The starting design was a nanobody of 126 residues, set against a bacterial ASCH domain-containing protein with all three of its complementarity-determining loops (CDRs) in contact. Structures and outcomes here were computed, not measured, so every effect on binding should be read as a prediction.

The target's sequence was: MKTIEQYWKEFQAKNPCYLKEEQPHSYYYCDNKKDADECAELVVQGIKQATSTSVWWFKKFNEEFPVPGDLAVITNWEGLPKAIVKTTRVEIVKFKEITPEYAIIEGEGDKSLEYWKDVHWKYYSNEMKEHGEIPSEEMEIVCEYFETIG

The nanobody began as: QVQLVESGGGLVQAGGSLRLSCAASGRTDNLQGMGWFRQAQGKEREFVATISWYRGRTYYTNSVKGRFTISRDDATNTVYLQMNSLKPEDTAIYYCAAARAHRYHIVIKEEQYHYWGQGTQVTVSS

Co-folded model of the target and the binder:
Amino acid sequence: MKTIEQYWKEFQAKNPCYLKEEQPHSYYYCDNKKDADECAELVVQGIKQATSTSVWWFKKFNEEFPVPGDLAVITNWEGLPKAIVKTTRVEIVKFKEITPEYAIIEGEGDKSLEYWKDVHWKYYSNEMKEHGEIPSEEMEIVCEYFETIG
Amino acid sequence: QVQLVESGGGLVQAGGSLRLSCAASGRTDNLQGMGWFRQAQGKEREFVATISWYRGRTYYTNSVKGRFTISRDDATNTVYLQMNSLKPEDTAIYYCAAARAHRYHIVIKEEQYHYWGQGTQVTVSS
Repeated sequence: MKTIEQYWKEFQAKNPCYLKEEQPHSYYYCDNKKDADECAELVVQGIKQATSTSVWWFKKFNEEFPVPGDLAVITNWEGLPKAIVKTTRVEIVKFKEITPEYAIIEGEGDKSLEYWKDVHWKYYSNEMKEHGEIPSEEMEIVCEYFETIG
Repeated sequence: QVQLVESGGGLVQAGGSLRLSCAASGRTDNLQGMGWFRQAQGKEREFVATISWYRGRTYYTNSVKGRFTISRDDATNTVYLQMNSLKPEDTAIYYCAAARAHRYHIVIKEEQYHYWGQGTQVTVSS
């Protein structure tokens, strides 16, 4: 099984334009094994092309917003490398203003807006609960678009 | 495939200090953070502190901020929890936990940690 370092080096060998890039941060999506593995597979297939993190999260943990050109290695729950993605576009949108088109681009479940809203409301509710907070329809979402490049 | 071994627990008087250590061994190449949880008798296990490999970001539960410091030895996969100004309420079994790569650089939920130590007892007497 490949390490993240081996996976990155193999990608660079096949894609010389990235030879000067440092090994990117690696991670899985979501907060459980089933969803993390599913999301990673959707990214591998090019079906999942966006991810949605609350502005609340970035502010709470003093994290930087993604920017176009950012690279990442996507792993499954166990930390095995599955794909390399490149951020193409970043938009901040209110939860209530998420569109059906965006739900299709994020590519999860049946790709419906209803599914997207149900899943993400639950997700944001769970992450905020530990801090005594709740989501709102007005909350801002960082819509990070990406493409699978490896 | 990752083993975590805690040490440094014991009995201390209120106002005292203890330093907990957690050494990670095995397949540690995909770890992205380590943290501490604690469980007082009769209570649910709760988050205490975490440190991320990404920029060394740390996060603490409110009840320990300013008293506890989590740190990492960059040369090893060893994490420390320096506990100062200890209170009887800090009495608990302290568990070390480690997380693989995570979309969020700060990991505070128990289910987001993939490996766990056996725990070490900290007892703070009045």

Numbering runs sequentially along each chain, not by an antibody scheme. CDR3 supplied most of the interface, lying along the target loop from His25 to Tyr29 and reaching the helices that carry Trp57, Phe61, Tyr123 and Glu130. CDR2 met target His25 and the stretch from Phe61 to Glu64, while CDR1 touched His25 and Glu78. Each round edited the best design so far, called the template, and was judged against it.

Round 1 changed asparagine 30 to isoleucine in CDR1, and the predicted likelihood of binding stayed about the same. The asparagine had hydrogen-bonded to the backbone of target Glu78, whereas the isoleucine rested against Gly79. Binder Gln32 and Ile106 also picked up hydrogen bonds, so gains and losses may have balanced. The template was unchanged.

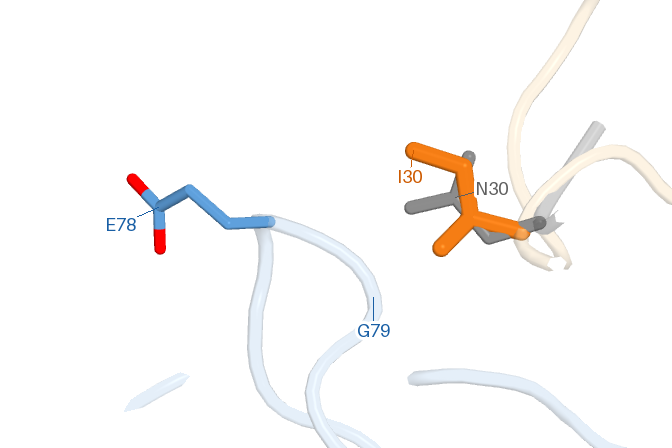
Asparagine 30 to isoleucine near target Glu78 and Gly79, with the old side chain gray, the new one orange and target residues blue. Throughout, dashed lines are the polar contacts of just the one model drawn; some don't hold up in repeat predictions, and the text doesn't count them.

In round 2, histidine 114 to tyrosine in CDR3 made the design less likely to bind, by the model. The histidine had packed against target Tyr28 and Trp77, and the variant could not be placed reliably. The larger ring may not have fitted beside those aromatics. The edit was dropped.

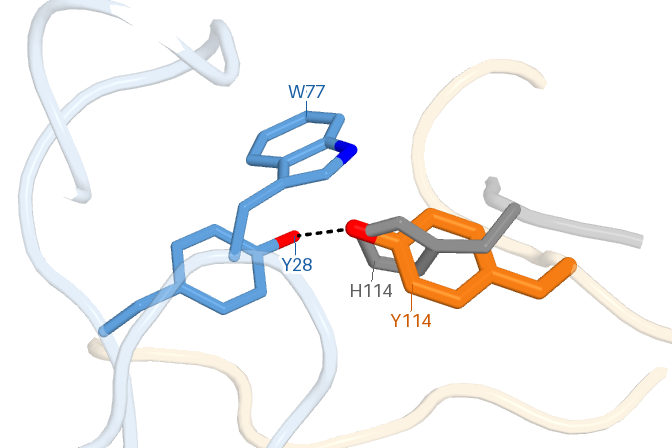
Histidine 114 to tyrosine, with target Tyr28 and Trp77.

Round 3 took histidine 102 to glycine, also in CDR3, with no real change in predicted binding. Packing on target Tyr28 dwindled to a graze, but the backbones of binder His105 and Ile106 gained hydrogen bonds to target Glu63, perhaps in compensation. The template kept its histidine.

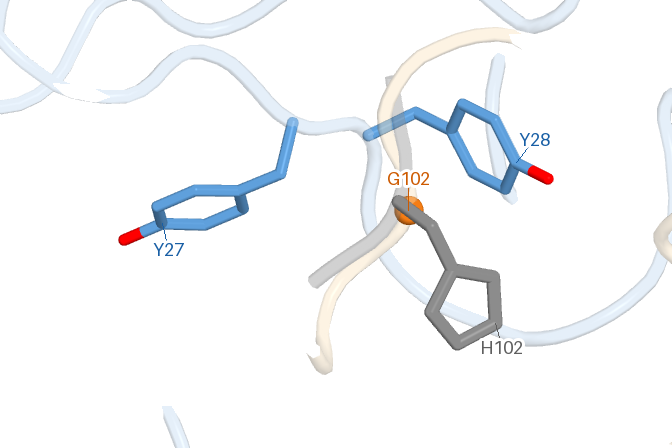
Histidine 102 to glycine, with target Tyr27 and Tyr28.

Round 4 combined arginine 57 to lysine in CDR2 with alanine 101 to glycine and tyrosine 104 to asparagine in CDR3. The model judged the result more likely to bind. Lys57 kept the arginine's hydrogen bond to the backbone of target Asn62 and added packing on Glu63. Where the alanine had leaned on target Tyr27, Gly101 formed a backbone-to-backbone hydrogen bond with Tyr28, possibly because glycine let the chain approach more closely. Asn104 gave up the tyrosine's packing on target Thr53 and Tyr123, but still touched Trp57 and hydrogen-bonded to Tyr123. No single edit could be credited, and all three entered the template.

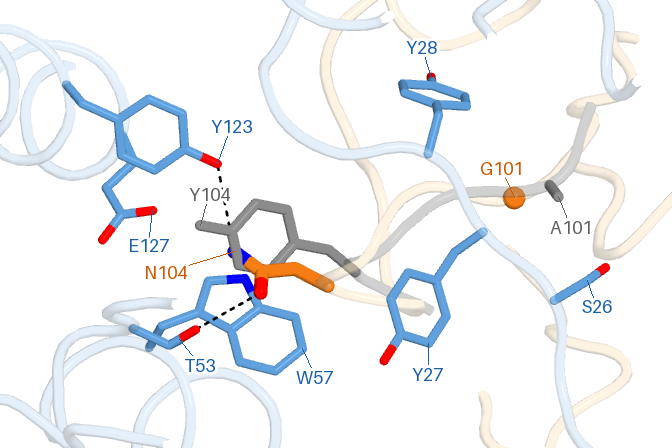
Tyrosine 104 to asparagine and alanine 101 to glycine, with target Tyr27, Tyr28, Thr53, Trp57 and Tyr123.

Lysine 109 to serine, the CDR3 edit of round 5, raised the predicted likelihood of binding. The lysine had only brushed target Asn126, Glu127 and Glu130, and the serine made no lasting contact. Nearby, binder Gln112 began hydrogen-bonding to target Tyr28 and the backbone of Asp31. The benefit was therefore probably indirect, with the shorter side chain letting the loop settle differently. Ser109 was carried forward.

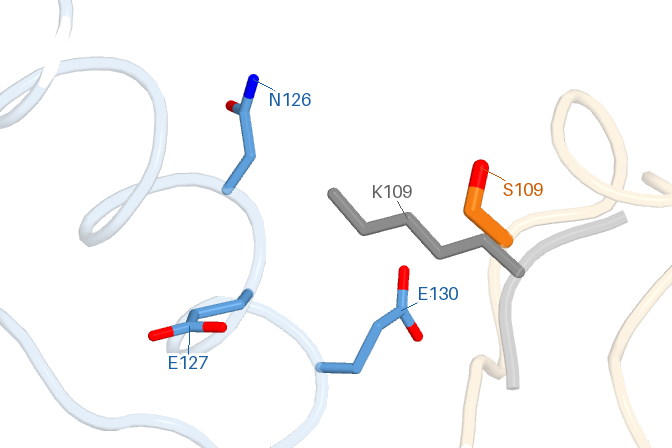
Lysine 109 to serine, with target Asn126, Glu127 and Glu130.

Round 6 changed aspartate 29 to serine in CDR1 and left the design less likely to bind in the model. Both residues merely grazed target Thr3, and binder Asn30 even gained contact with target Ile4. The contacts did not explain the decline, and Asp29 stayed.

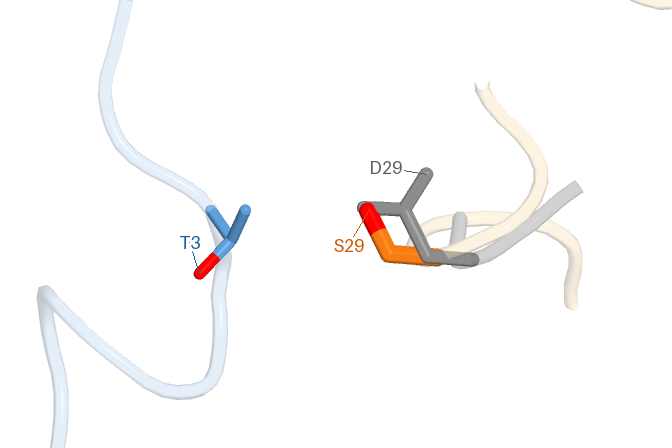
Aspartate 29 to serine, with target Thr3.

Round 7 brought together tyrosine 59 to valine in CDR2 with arginine 103 to methionine and glutamate 111 to glutamine in CDR3. Binding became far less likely, by the model, which found no dependable placement. Tyr59 had packed on target Phe61 and His131. Arg103 had lain against target Tyr27 and Tyr29 and formed a salt bridge with Glu144, which uncharged methionine cannot do. Glu111 had scarcely reached target Trp77. The first two edits were the likelier causes, though the round could not separate them, and none was kept.

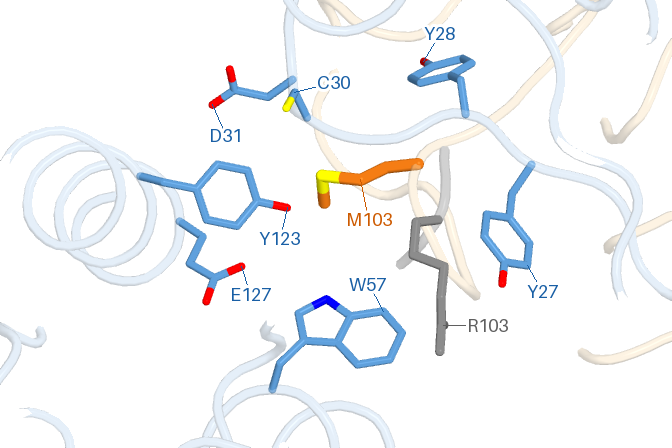
Arginine 103 to methionine, with target Tyr27, Tyr28, Cys30 and Asp31.

With arginine 27 to leucine in CDR1, round 8 produced a design about as likely to bind as the template, by the model. The arginine had made only glancing contact with target Met1, and the leucine held none steadily. The position appeared peripheral and was left as arginine.

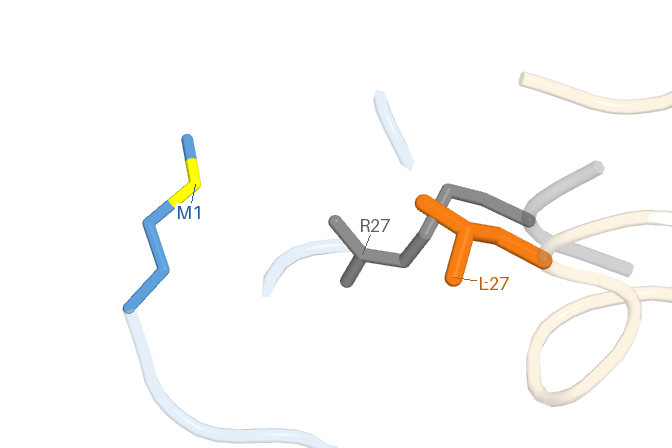
Arginine 27 to leucine, with target Met1.

In round 9, arginine 100 to aspartate in CDR3 made predicted binding far less likely. The arginine had packed on target Glu78 and hydrogen-bonded to its backbone, and the variant had no trustworthy placement. Aspartate is short, cannot donate that hydrogen bond and would bring negative charge toward a glutamate, any of which could have mattered. Arg100 remained.

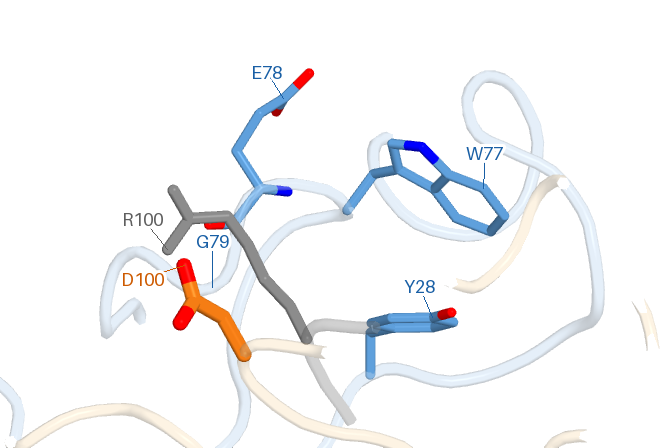
Arginine 100 to aspartate, with target Tyr28, Trp77, Glu78 and Gly79.

Round 10 changed tyrosine 54 to glutamine in CDR2, and the model rated the design far less likely to bind. Both side chains packed on target His25, so the contacts alone did not account for so large a fall. A flat, rigid ring may have supported the histidine better than a flexible amide could. The tyrosine was retained.

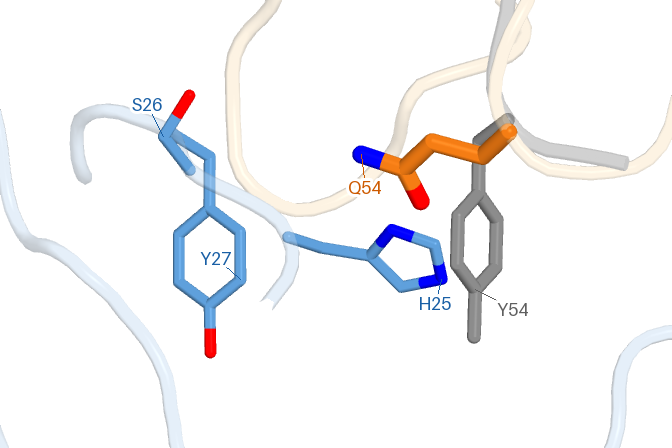
Tyrosine 54 to glutamine, with target His25, Ser26 and Tyr27.

Glutamine 112 to proline followed in round 11 and sharply lowered the predicted likelihood of binding. This CDR3 glutamine had hydrogen-bonded to target Tyr28 and the backbone of Asp31, and without it the model could not settle on a complex. Proline cannot make those side-chain bonds and also restricts the backbone, so it may have distorted the loop. The edit was discarded.

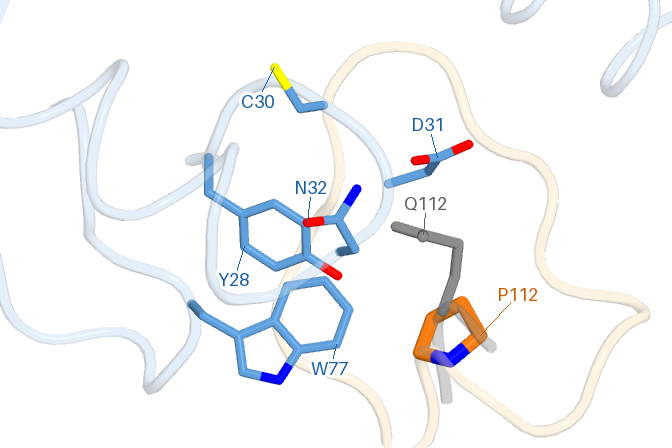
Glutamine 112 to proline, with target Tyr28, Cys30, Asp31 and Trp77.

Round 12, histidine 105 to isoleucine in CDR3, gave a design far less likely to bind, by the model. The histidine had packed on target His25 and Glu63 and hydrogen-bonded to the glutamate. The isoleucine only skimmed target Trp57, and binder Arg103 lost its packing on Tyr29. A branched hydrocarbon apparently suited this polar spot poorly, and His105 stayed.

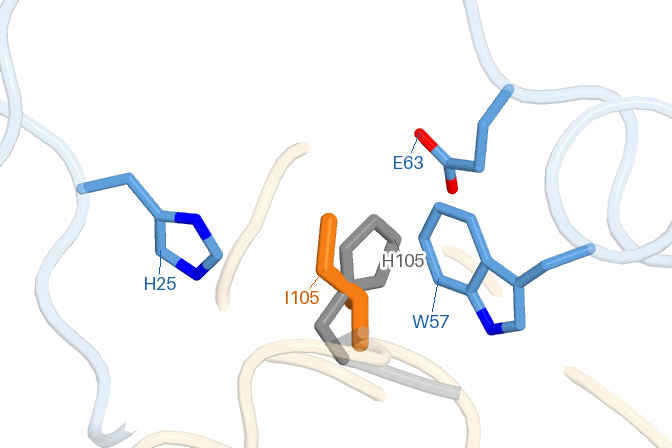
Histidine 105 to isoleucine, with target His25, Trp57 and Glu63.

Round 13 changed arginine 103 to proline, and the modelled chance of binding fell. The salt bridge to target Glu144 and the contacts with Tyr27 and Tyr29 gave way to packing on Tyr28. The nanobody shifted, and backbone pairing with Tyr28 passed from binder positions 101 and 103 to 102 and 104. Proline lacks both a charge and a backbone amide hydrogen, which probably prompted this rearrangement. The template kept Arg103.

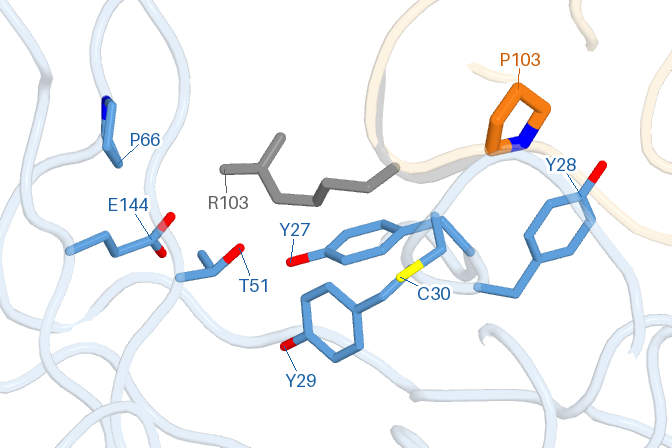
Arginine 103 to proline, with target Tyr27, Tyr28, Tyr29 and Glu144.

In round 14, serine 52 to arginine in CDR2 made the design more likely to bind, according to the model. The serine had made no steady contact, but the long, positive arginine formed a salt bridge with target Glu63. Binder Lys57 gained a salt bridge to Glu64, and binder His102 packed on Cys30 and Asp31. The better charge pairing seemed to outweigh the hydrogen bonds lost by binder Asn104, His105 and Gln112. This design became the template.

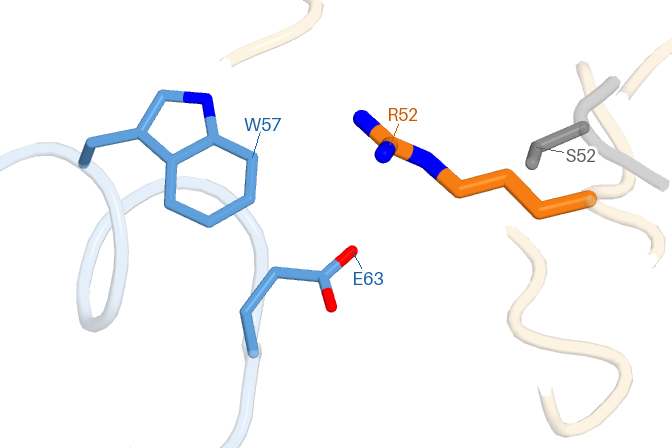
Serine 52 to arginine, with target Trp57 and Glu63.

Round 15 returned to histidine 102 to glycine, which this time left the design less likely to bind in the model. The histidine now packed on target Tyr28, Cys30 and Asp31 and hydrogen-bonded to Tyr123 and the Cys30 backbone. Glycine only brushed Tyr27 and Tyr28. An edit that had been neutral in round 3 probably turned costly because the histidine had since taken on more work. His102 was kept.

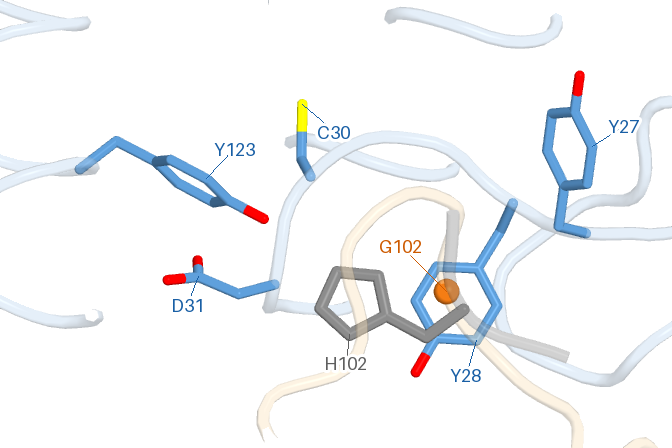
Histidine 102 to glycine, with target Tyr28, Cys30, Asp31 and Tyr123.

Round 16 revisited asparagine 30 to isoleucine, and binding became more likely, by the model. Both residues packed on target Gly79, so no new contact explained the gain. Unlike in round 1, however, the asparagine had no hydrogen bond to target Glu78 to lose, and a nonpolar side chain may have suited plain packing better. Ile30 was adopted.

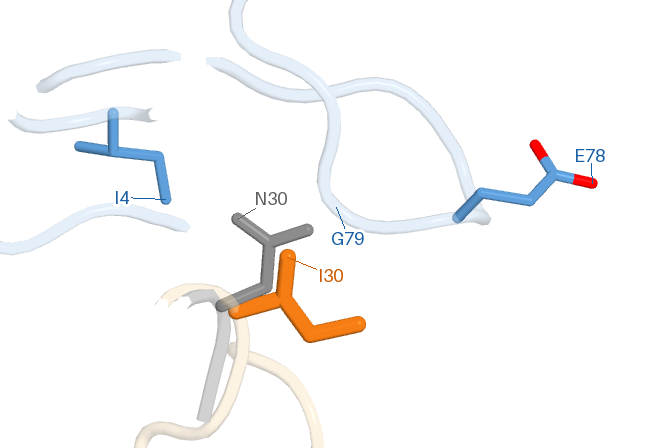
Asparagine 30 to isoleucine, with target Ile4, Glu78 and Gly79.

That design was the best overall, carrying Ile30, Arg52, Lys57, Gly101, Asn104 and Ser109. The model was confident in its interface and rated it far more likely to bind than the starting nanobody.

Its sequence was: QVQLVESGGGLVQAGGSLRLSCAASGRTDILQGMGWFRQAQGKEREFVATIRWYRGKTYYTNSVKGRFTISRDDATNTVYLQMNSLKPEDTAIYYCAAARGHRNHIVISEEQYHYWGQGTQVTVSS

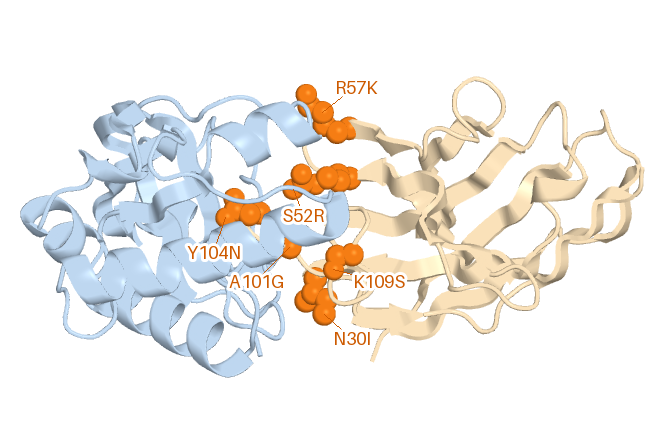
The final complex, with the target pale blue, the nanobody pale orange and side chains that differ from the start as orange spheres.

Against this target, the predictions favored a CDR3 that paired its backbone with target Tyr28 through Gly101 and Arg103. Around that pairing they favored arginine at 100 against target Trp77 and Glu78, histidine at 102 against Cys30, Asp31 and Tyr123, and arginine at 103 reaching Glu144. Histidine was preferred to isoleucine at 105 and to tyrosine at 114. Asn104 sufficed beside target Thr53 and Trp57, while the nonpolar Ile106 and Val107, never varied, covered Phe61.

In CDR2, the favored design set positive side chains at 52, 55 and 57 along the acidic target loop from Asn62 to Glu64, with aromatic rings at 54 and 59 against His25 and Phe61. At the margins, the predictions preferred serine at 109, aspartate at 29 and, once the other edits were in place, isoleucine at 30. They argued against negative charge at 100, proline at 103 or 112, giving up the ring at 54, and stripping the side chain from 102 once it was fully engaged.